Researcher: The target is a bacterial DUF1905 domain-containing protein. Its site spans strands, loops and a helix, mixing tryptophans with charged side chains.

Target sequence: MKEPGINYQFSAKVCHHSSSPEMPGWMLVLLPKKLSFEIRKLFKELEEGWGRMKVIAQIGKSEWRTAIWFDTKQGTYLLPIKAEIRKKEQIVKDQVVNIVIMINI

Starting minibinder, 86 residues: QSREEILERLFRKFMRELERFVERLAREYGLSRSEFRELKAFAVEELAAAYFFMQNEPQRINEEALRDFFREMVRDIKEELRERVQ

Here is the predicted structure of the unmutated complex.
């Protein structure tokens, strides 16, 4: 029997970021700092390069494969929310959303 | 050249390669114009996020690591598309 993954639930405000005018922007949420440290403590060995860790994310009715990334400057994981999910769940900048992340799956 | 300049150059190269790859997938699977735009947006947004995080740790930048990341992106895009067209 395969061990089940671990679920984490949190609420976060949707933010926009753009690295430069020539790079497209992206939309994201920050995981809470305490949750980020707990996840990293437990699952650091699953991190790929640049703090990337594959997860399954859920917002509303949508569930999708994606990744969280550890931002060393903020000390939190960041979760990108792809355009398809934003369209399906009618997510806009500054909206607070409830998110479930499933790790180790 | 600085590591930031190397990163920018490699990401521009990978951006072009990714766009060509998504175009090939769109033809292979007969995607509509709307479906193609959504798949391209997905790929481009993933690369933009990666660029941000790689800029934060430039000491880890090298062609092998970026190639491995790109390979994973290609695999993820194929898997996503297969799940949609089943």
């Amino acid at each position: 029997m395969k061990e089940p993954g671990i679920n984490y639930q949190f609420s976060a405000k949707v933010c926009h970021h753009s690295s430069s005018p020539e790079m497209p922007g992206w939309m994201l949420v920050l995981l809470p700092k305490k949750l980020s440290f707990e996840i990293r403590k437990l699952f650091k060995e699953l991190e790929e390069g640049w703090g990337r860790m594959k997860v399954i994310a859920q917002i509303g009715k949508s569930e999708w494969r994606t990744a969280i990334w550890f931002d060393t400057k903020q000390g939190t994981y960041l979760l990108p929310i792809k355009a398809e999910i934003r369209k399906k769940e009618q997510i806009v900048k500054d909206q607070v959303v409830n998110i479930v992340i499933m790790i180790n799956i | 050249q600085s590591r930031e300049e190397i990163l920018e150059r490699l990401f521009r190269k990978f951006m072009r390669e990714l766009e060509r790859f998504v175009e090939r997938l769109a033809r292979e699977y007969g995607l509509s114009r709307s479906e193609f735009r959504e798949l391209k947006a997905f790929a481009v947004e993933e690369l933009a996020a990666a660029y941000f995080f790689m800029q934060n740790e430039p000491q880890r930048i090298n062609e092998e690591a970026l190639r491995d990341f790109f390979r994973e992106m290609v695999r993820d895009i194929k898997e996503e598309l297969r799940e949609r067209v089943q």

Modeller: All structures and binding outcomes here are computed predictions, with nothing measured experimentally. Each candidate is compared with the parent sequence, the best design so far. Changes are always in the binder.

Researcher: Phe52 lies against target His17, Trp26 and Asp71, and Phe69 against target Trp69. What about Phe52 to Leu with Phe69 to Ile?

Modeller: The pair is predicted to be strongly deleterious. No reliable binding arrangement emerges, perhaps because both aromatic rings are gone.

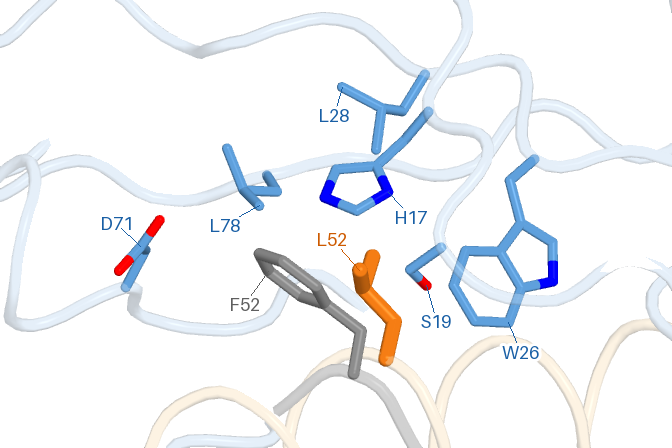
Phe52 to Leu near target His17, Trp26 and Asp71, with the old side chain gray, the new orange and target residues blue. Dashes in these pictures mark polar contacts in a single prediction; the text counts only contacts that most of the models share.

Researcher: And Glu45 to Phe, Ala50 to Ser and Ile61 to Gly? Glu45 bonds to target Arg86 and the Ala83 backbone, Ala50 touches target Trp69, and Ile61 has no steady partner.

Modeller: These are also predicted to be strongly deleterious. The binder cannot be placed confidently; losing the glutamate's polar bonds may contribute.

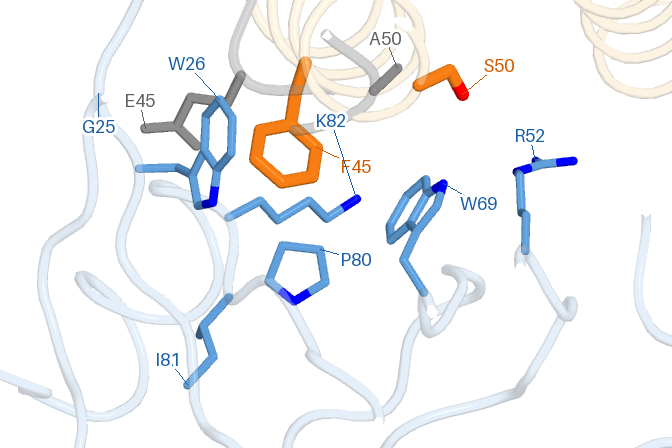
Glu45 to Phe and Ala50 to Ser, with target Trp26, Trp69 and Pro80.

Researcher: Phe53 contacts target Trp26, Trp69, Phe70, Asp71 and Leu78, while loop residue Glu57 meets target Trp50. What of Phe53 to Met with Glu57 to Asn?

Modeller: That is predicted to be deleterious, with a placement too uncertain to explain why.

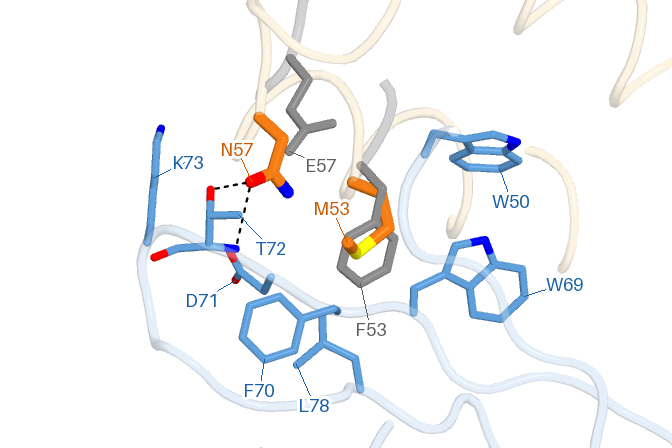
Phe53 to Met and Glu57 to Asn, with target Trp50 and Trp69.

Researcher: How about Ala50 to Met, Phe52 to Leu and Asn56 to Ser? Ala50 and Phe52 touch the target's tryptophans, and Asn56 hydrogen-bonds to its Asp71.

Modeller: The prediction is strongly deleterious, without a dependable complex. Leu52 recurs here, which casts suspicion on it without isolating it.

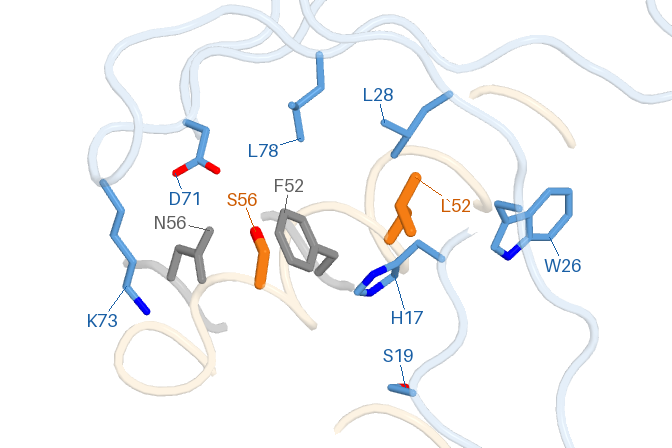
Phe52 to Leu and Asn56 to Ser, with target Trp26, Asp71 and Lys73.

Researcher: Glu45 pairs with target Arg86, and Arg84 with target Glu84. What follows from Glu45 to His and Arg84 to Glu?

Modeller: They are predicted to be deleterious. The docking becomes uncertain, plausibly because both charge pairs are disrupted.

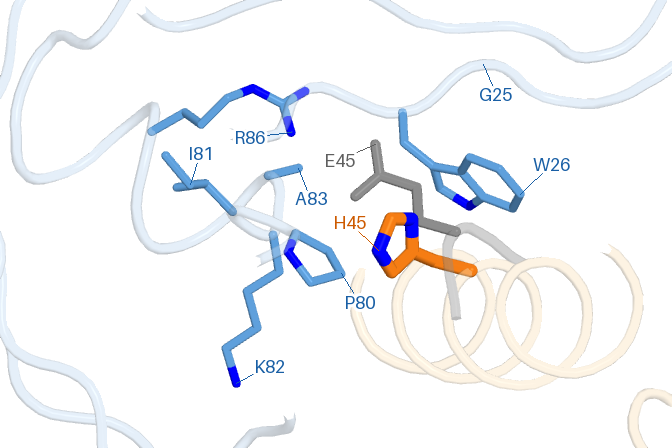
Glu45 to His, with target Ala83 and Arg86.

Researcher: Consider Ala49 to Val with Met73 to Ile. Ala49, in helix 2, touches target Trp26; Met73 makes no lasting target contact.

Modeller: This candidate is predicted to be beneficial and becomes the parent sequence. Val49 reaches target Trp26, Trp69 and Pro80, probably filling hydrophobic space better, though Ile73 could help indirectly.

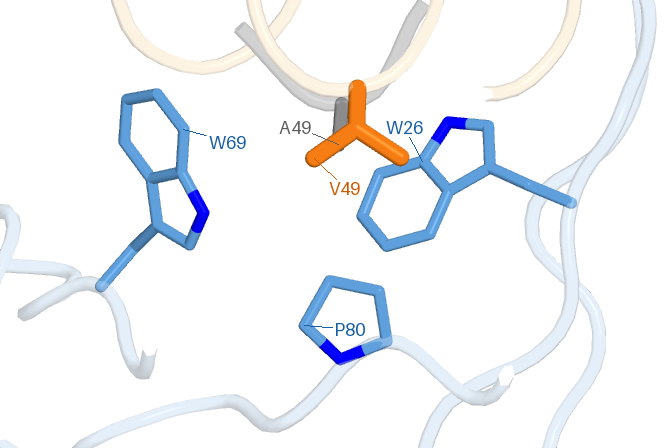
Ala49 to Val, with target Trp26, Trp69 and Pro80.

Researcher: What about Phe11 to Tyr and Ala41 to Gln? Phe11, in helix 1, rests on target Met23, and Ala41 lacks a regular partner.

Modeller: Both carry forward, as the pair is predicted to be beneficial. Tyr11 keeps that contact, Gln41 meets target Ala83, and binder Asn56 regains its bond to target Asp71. The added contacts may outweigh those lost elsewhere.

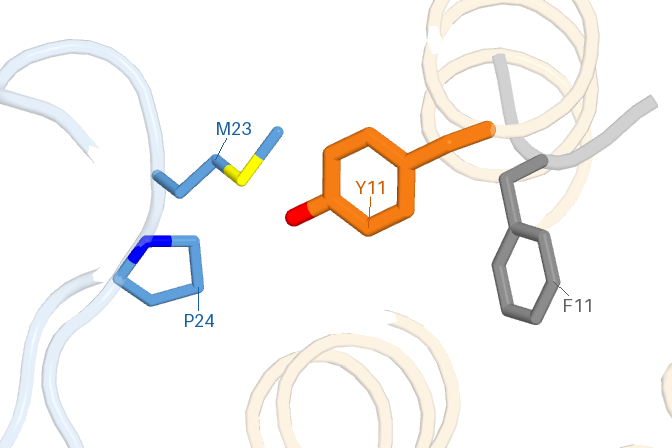
Phe11 to Tyr, with target Met23 and Pro24.

Researcher: And Glu38 to Asp, Phe53 to Met and Phe69 to Met? Glu38 pairs with target Lys87. Both rings touch target Trp69, with Phe53 also reaching target Phe70, Asp71 and Leu78.

Modeller: Together they are predicted to be beneficial, giving a new parent sequence. Both methionines contact target Trp50 and Trp69, and hydrogen bonds form elsewhere to target Ser19, Thr72 and Ala83. Flexible chains may fit these tryptophans well, although Met53's earlier showing suggests context matters.

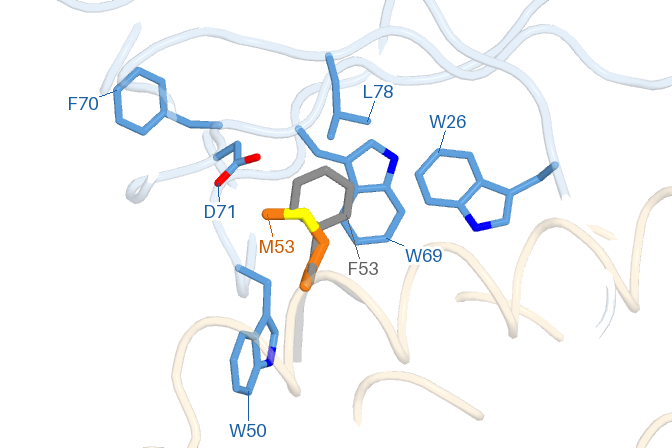
Phe53 to Met, with target Trp50, Trp69 and Leu78.

Researcher: Tyr51 covers target Ser19 and Met23, Asn56 bonds to target Asp71, and Glu79 grazes target Lys54. How do Tyr51 to Ala, Asn56 to Val and Glu79 to Asp fare?

Modeller: They are predicted to be strongly deleterious. Ala51 hardly reaches Met23, Val56 touches Asp71 without bonding, and Asp79 has no steady partner. Lost packing and hydrogen bonding are likely causes.

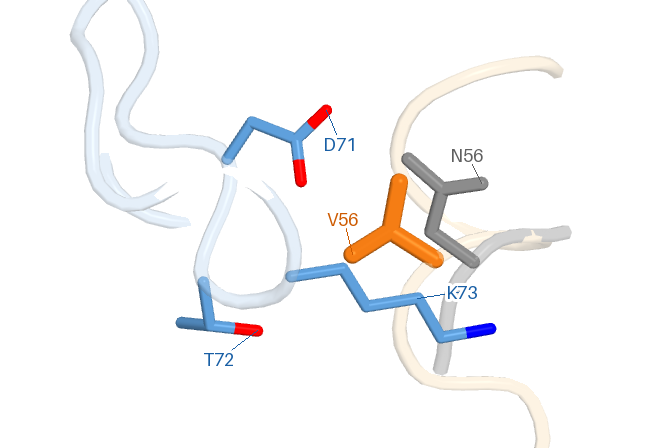
Asn56 to Val, with target Asp71 and Lys73.

Researcher: Take Tyr11 to Glu, Met53 to Tyr and Asn56 to Lys. Their main target partners are Met23, the Trp50 and Trp69 pair, and Asp71, respectively.

Modeller: A strongly deleterious effect is predicted. Lys56 forms a salt bridge with Asp71 and Tyr53 bonds to the Trp69 backbone, but Tyr53 loses Trp50 and Glu11 approaches target Glu22. Repulsion and altered packing may outweigh the new bonds.

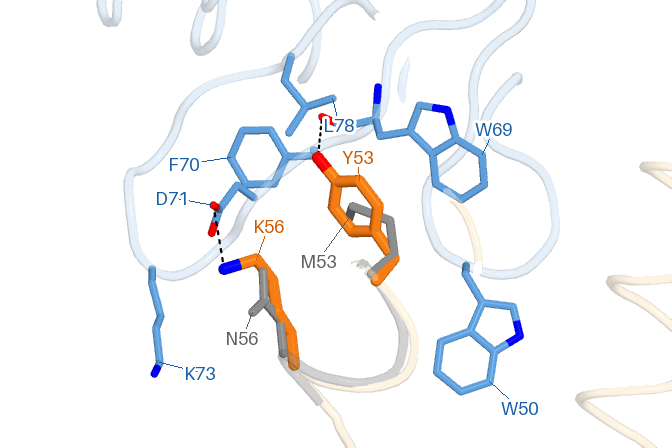
Met53 to Tyr and Asn56 to Lys, with target Trp69 and Asp71.

Researcher: What of Phe52 to Tyr with Glu83 to Ala? Phe52 sits against target His17, Trp26 and Leu78; Glu83 pairs with target Arg65.

Modeller: This is predicted to be neutral, so the parent sequence stays. Tyr52 adds a hydrogen bond to target Asp71, possibly offsetting the lost salt bridge.

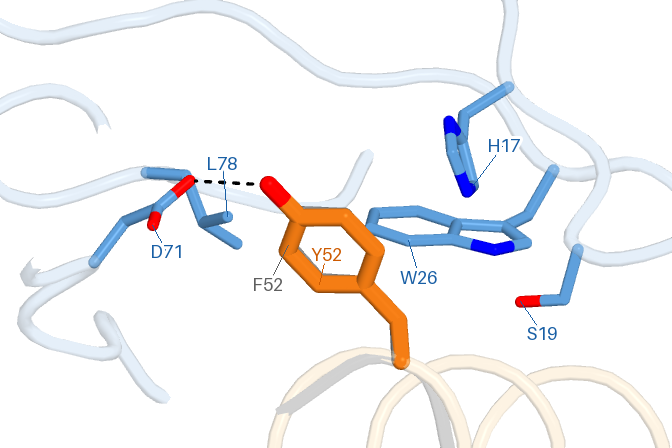
Phe52 to Tyr, with target His17, Trp26 and Asp71.

Researcher: And Met53 to Phe with Asp76 to Lys? Met53 touches target Trp50 and Trp69, while Asp76 bridges to target Arg52 and Lys54.

Modeller: Again the prediction is neutral, and neither is kept. Phe53 retains only Trp69, and Lys76 faces the positive Arg52. The contacts don't readily explain this tolerance, though binder Asp38 gains a bridge to target Lys87.

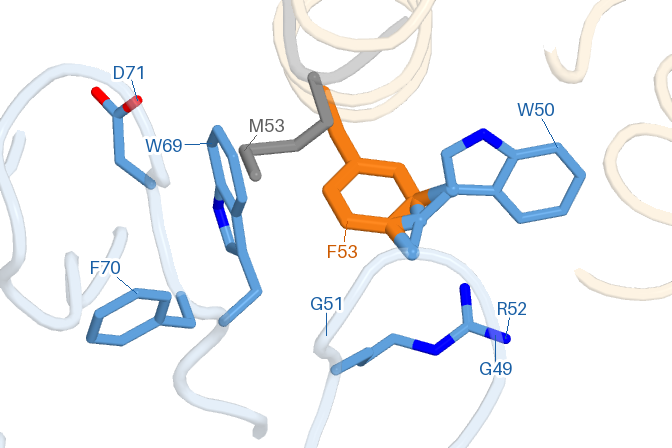
Met53 to Phe, with target Trp50 and Trp69.

Researcher: Gln41 touches target Ala83, and Asn56 engages target Asp71 and Lys73. What about Gln41 to Leu with Asn56 to Tyr?

Modeller: That candidate is predicted to be strongly deleterious. Leu41 loses contact, Tyr56 merely leans on Asp71, and binder Glu45 loses its bridge to target Arg86. The bulky ring may shift the binder.

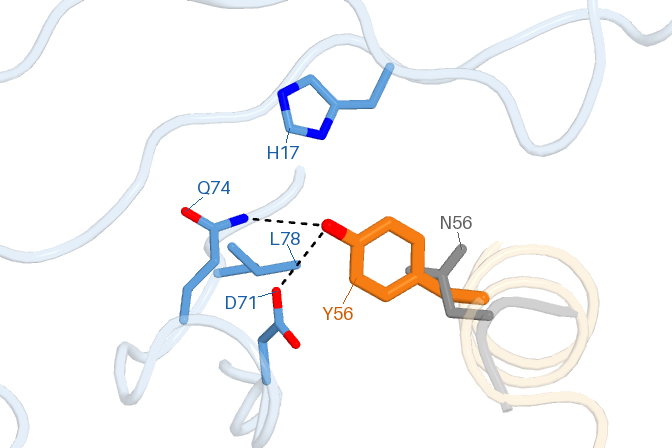
Asn56 to Tyr near target Asp71 and Gln74, with the old binder overlaid on the new pose.

Researcher: How about Glu46 to Asn, Met53 to Phe and Glu57 to Tyr? Glu46 pairs with target Arg52, Met53 meets the same tryptophans, and Glu57 touches target Trp50 and bonds to Thr72.

Modeller: These are predicted to be deleterious. Both rings pack broadly, and Tyr57 bonds to the target's Phe70 backbone, but the Arg52 bridge and binder Gln55's bond to target Ser19 disappear. Extra packing apparently cannot compensate.

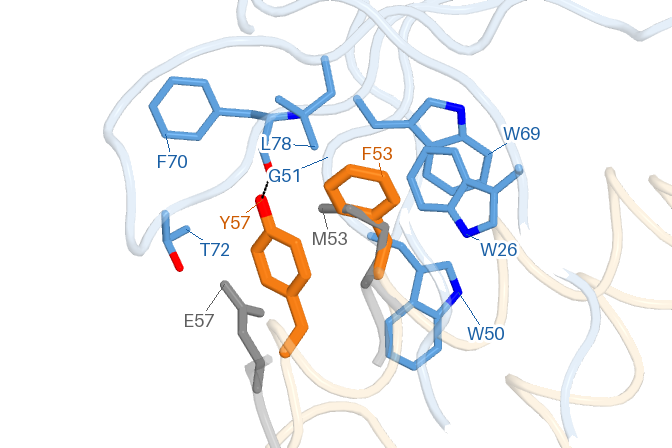
Met53 to Phe and Glu57 to Tyr, with target Trp50, Trp69 and Phe70.

Researcher: Asp38 lies near target Glu84, and Phe42 against target Lys82. What happens with Asp38 to Arg and Phe42 to Arg?

Modeller: The predicted effect is strongly deleterious. Arg38 only brushes Glu84, Arg42 approaches target Arg52, and bonds to target Arg86 and Asp71 vanish. Added positive charge probably suits this basic patch poorly.

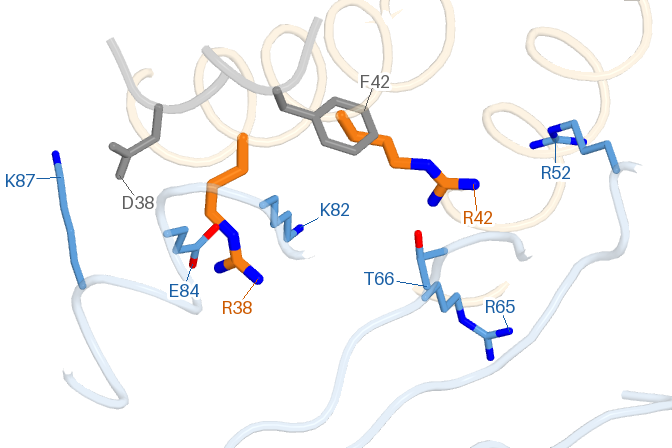
Phe42 to Arg and Asp38 to Arg, with target Arg52, Lys82 and Glu84.

Researcher: And Gln41 to Tyr with Val44 to Arg? They currently touch target Ala83 and Pro24, respectively.

Modeller: The pair is predicted to be deleterious. Tyr41 keeps its partner, but Arg44 scarcely meets Pro24, whose ring likely prefers a nonpolar neighbor.

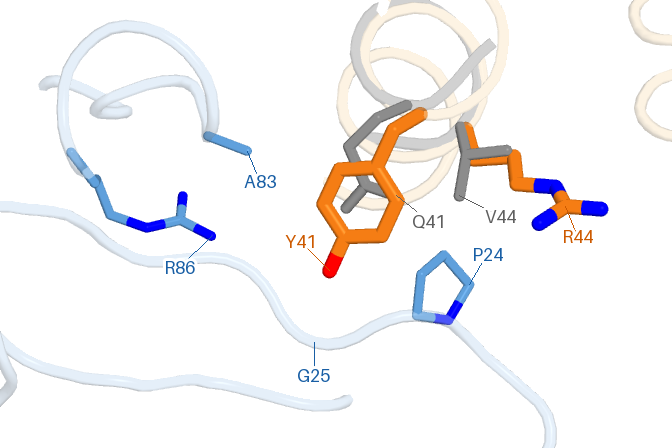
Gln41 to Tyr and Val44 to Arg, with target Pro24 and Ala83.

Researcher: What about Val44 to Ile with Phe52 to His? Val44 rests on target Pro24, and Phe52 on target His17, Trp26 and Leu78.

Modeller: These changes are predicted to be beneficial and enter the parent sequence. Ile44 keeps Pro24, while His52 lies against Trp26 and hydrogen-bonds to target His17 and Asp71. A polar ring seems suited to this partly polar pocket, though Ile44 may contribute.

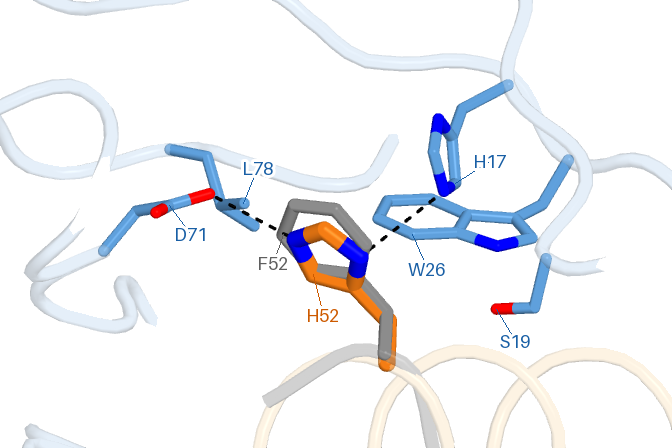
Phe52 to His, with target His17, Trp26 and Asp71.

Researcher: With His52 making those bonds and loop residue Arg60 touching target Trp50, how do His52 to Phe and Arg60 to Pro fare?

Modeller: They are predicted to be deleterious. Phe52 regains target Leu78 but forfeits the hydrogen bonds, Pro60 leaves Trp50, and binder Asn56 loses its bond to target Asp71. Either change could be responsible.

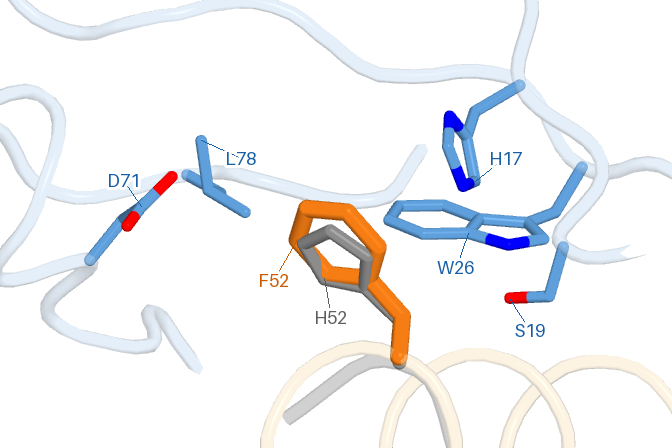
His52 to Phe, with target His17, Asp71 and Leu78.

Researcher: Which design is best overall?

Modeller: The one carrying Tyr11, Asp38, Gln41, Ile44, Val49, His52, Met53, Met69 and Ile73. Together these changes are predicted to be strongly beneficial relative to the start, with a confidently modelled interface.

Final sequence: QSREEILERLYRKFMRELERFVERLAREYGLSRSEFRDLKQFAIEELAVAYHMMQNEPQRINEEALRDMFREIVRDIKEELRERVQ

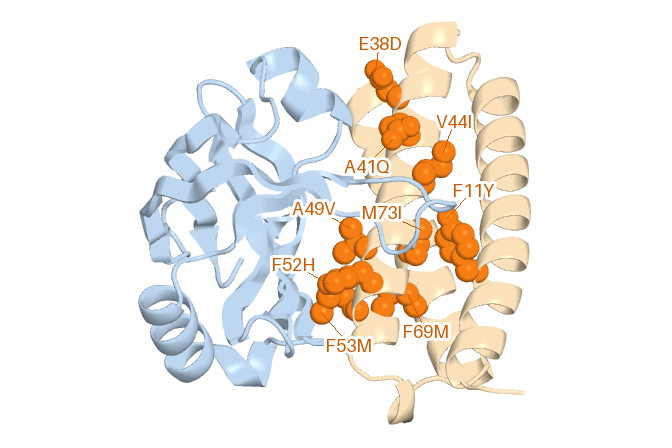
The final complex, with the target pale blue, the binder pale orange and side chains differing from the start as orange spheres.

Researcher: What does this target want from a binder?

Modeller: The predictions favor an interface centered on binder helix 2, though changes came in groups, so individual preferences are inferred. Nonpolar side chains suit the target's rings: Ile44 on target Pro24, Val49 among target Trp26, Trp69 and Pro80, and Met53 with helix 3's Met69 against target Trp50 and Trp69. Aromatic Tyr51 and Phe42 cover target Met23 and Lys82.

Around target Asp71, the predictions favor compact hydrogen-bonding side chains, His52 and Asn56. Acidic Glu45 and Glu46 complement target Arg86 and Arg52, whereas the salt bridges from binder Asp76 and Glu83 appear more dispensable. The predictions argue against leucine at binder position 52, arginine at 42 or 44, and replacing Glu45 or Asn56, even when the substitute offers a new contact.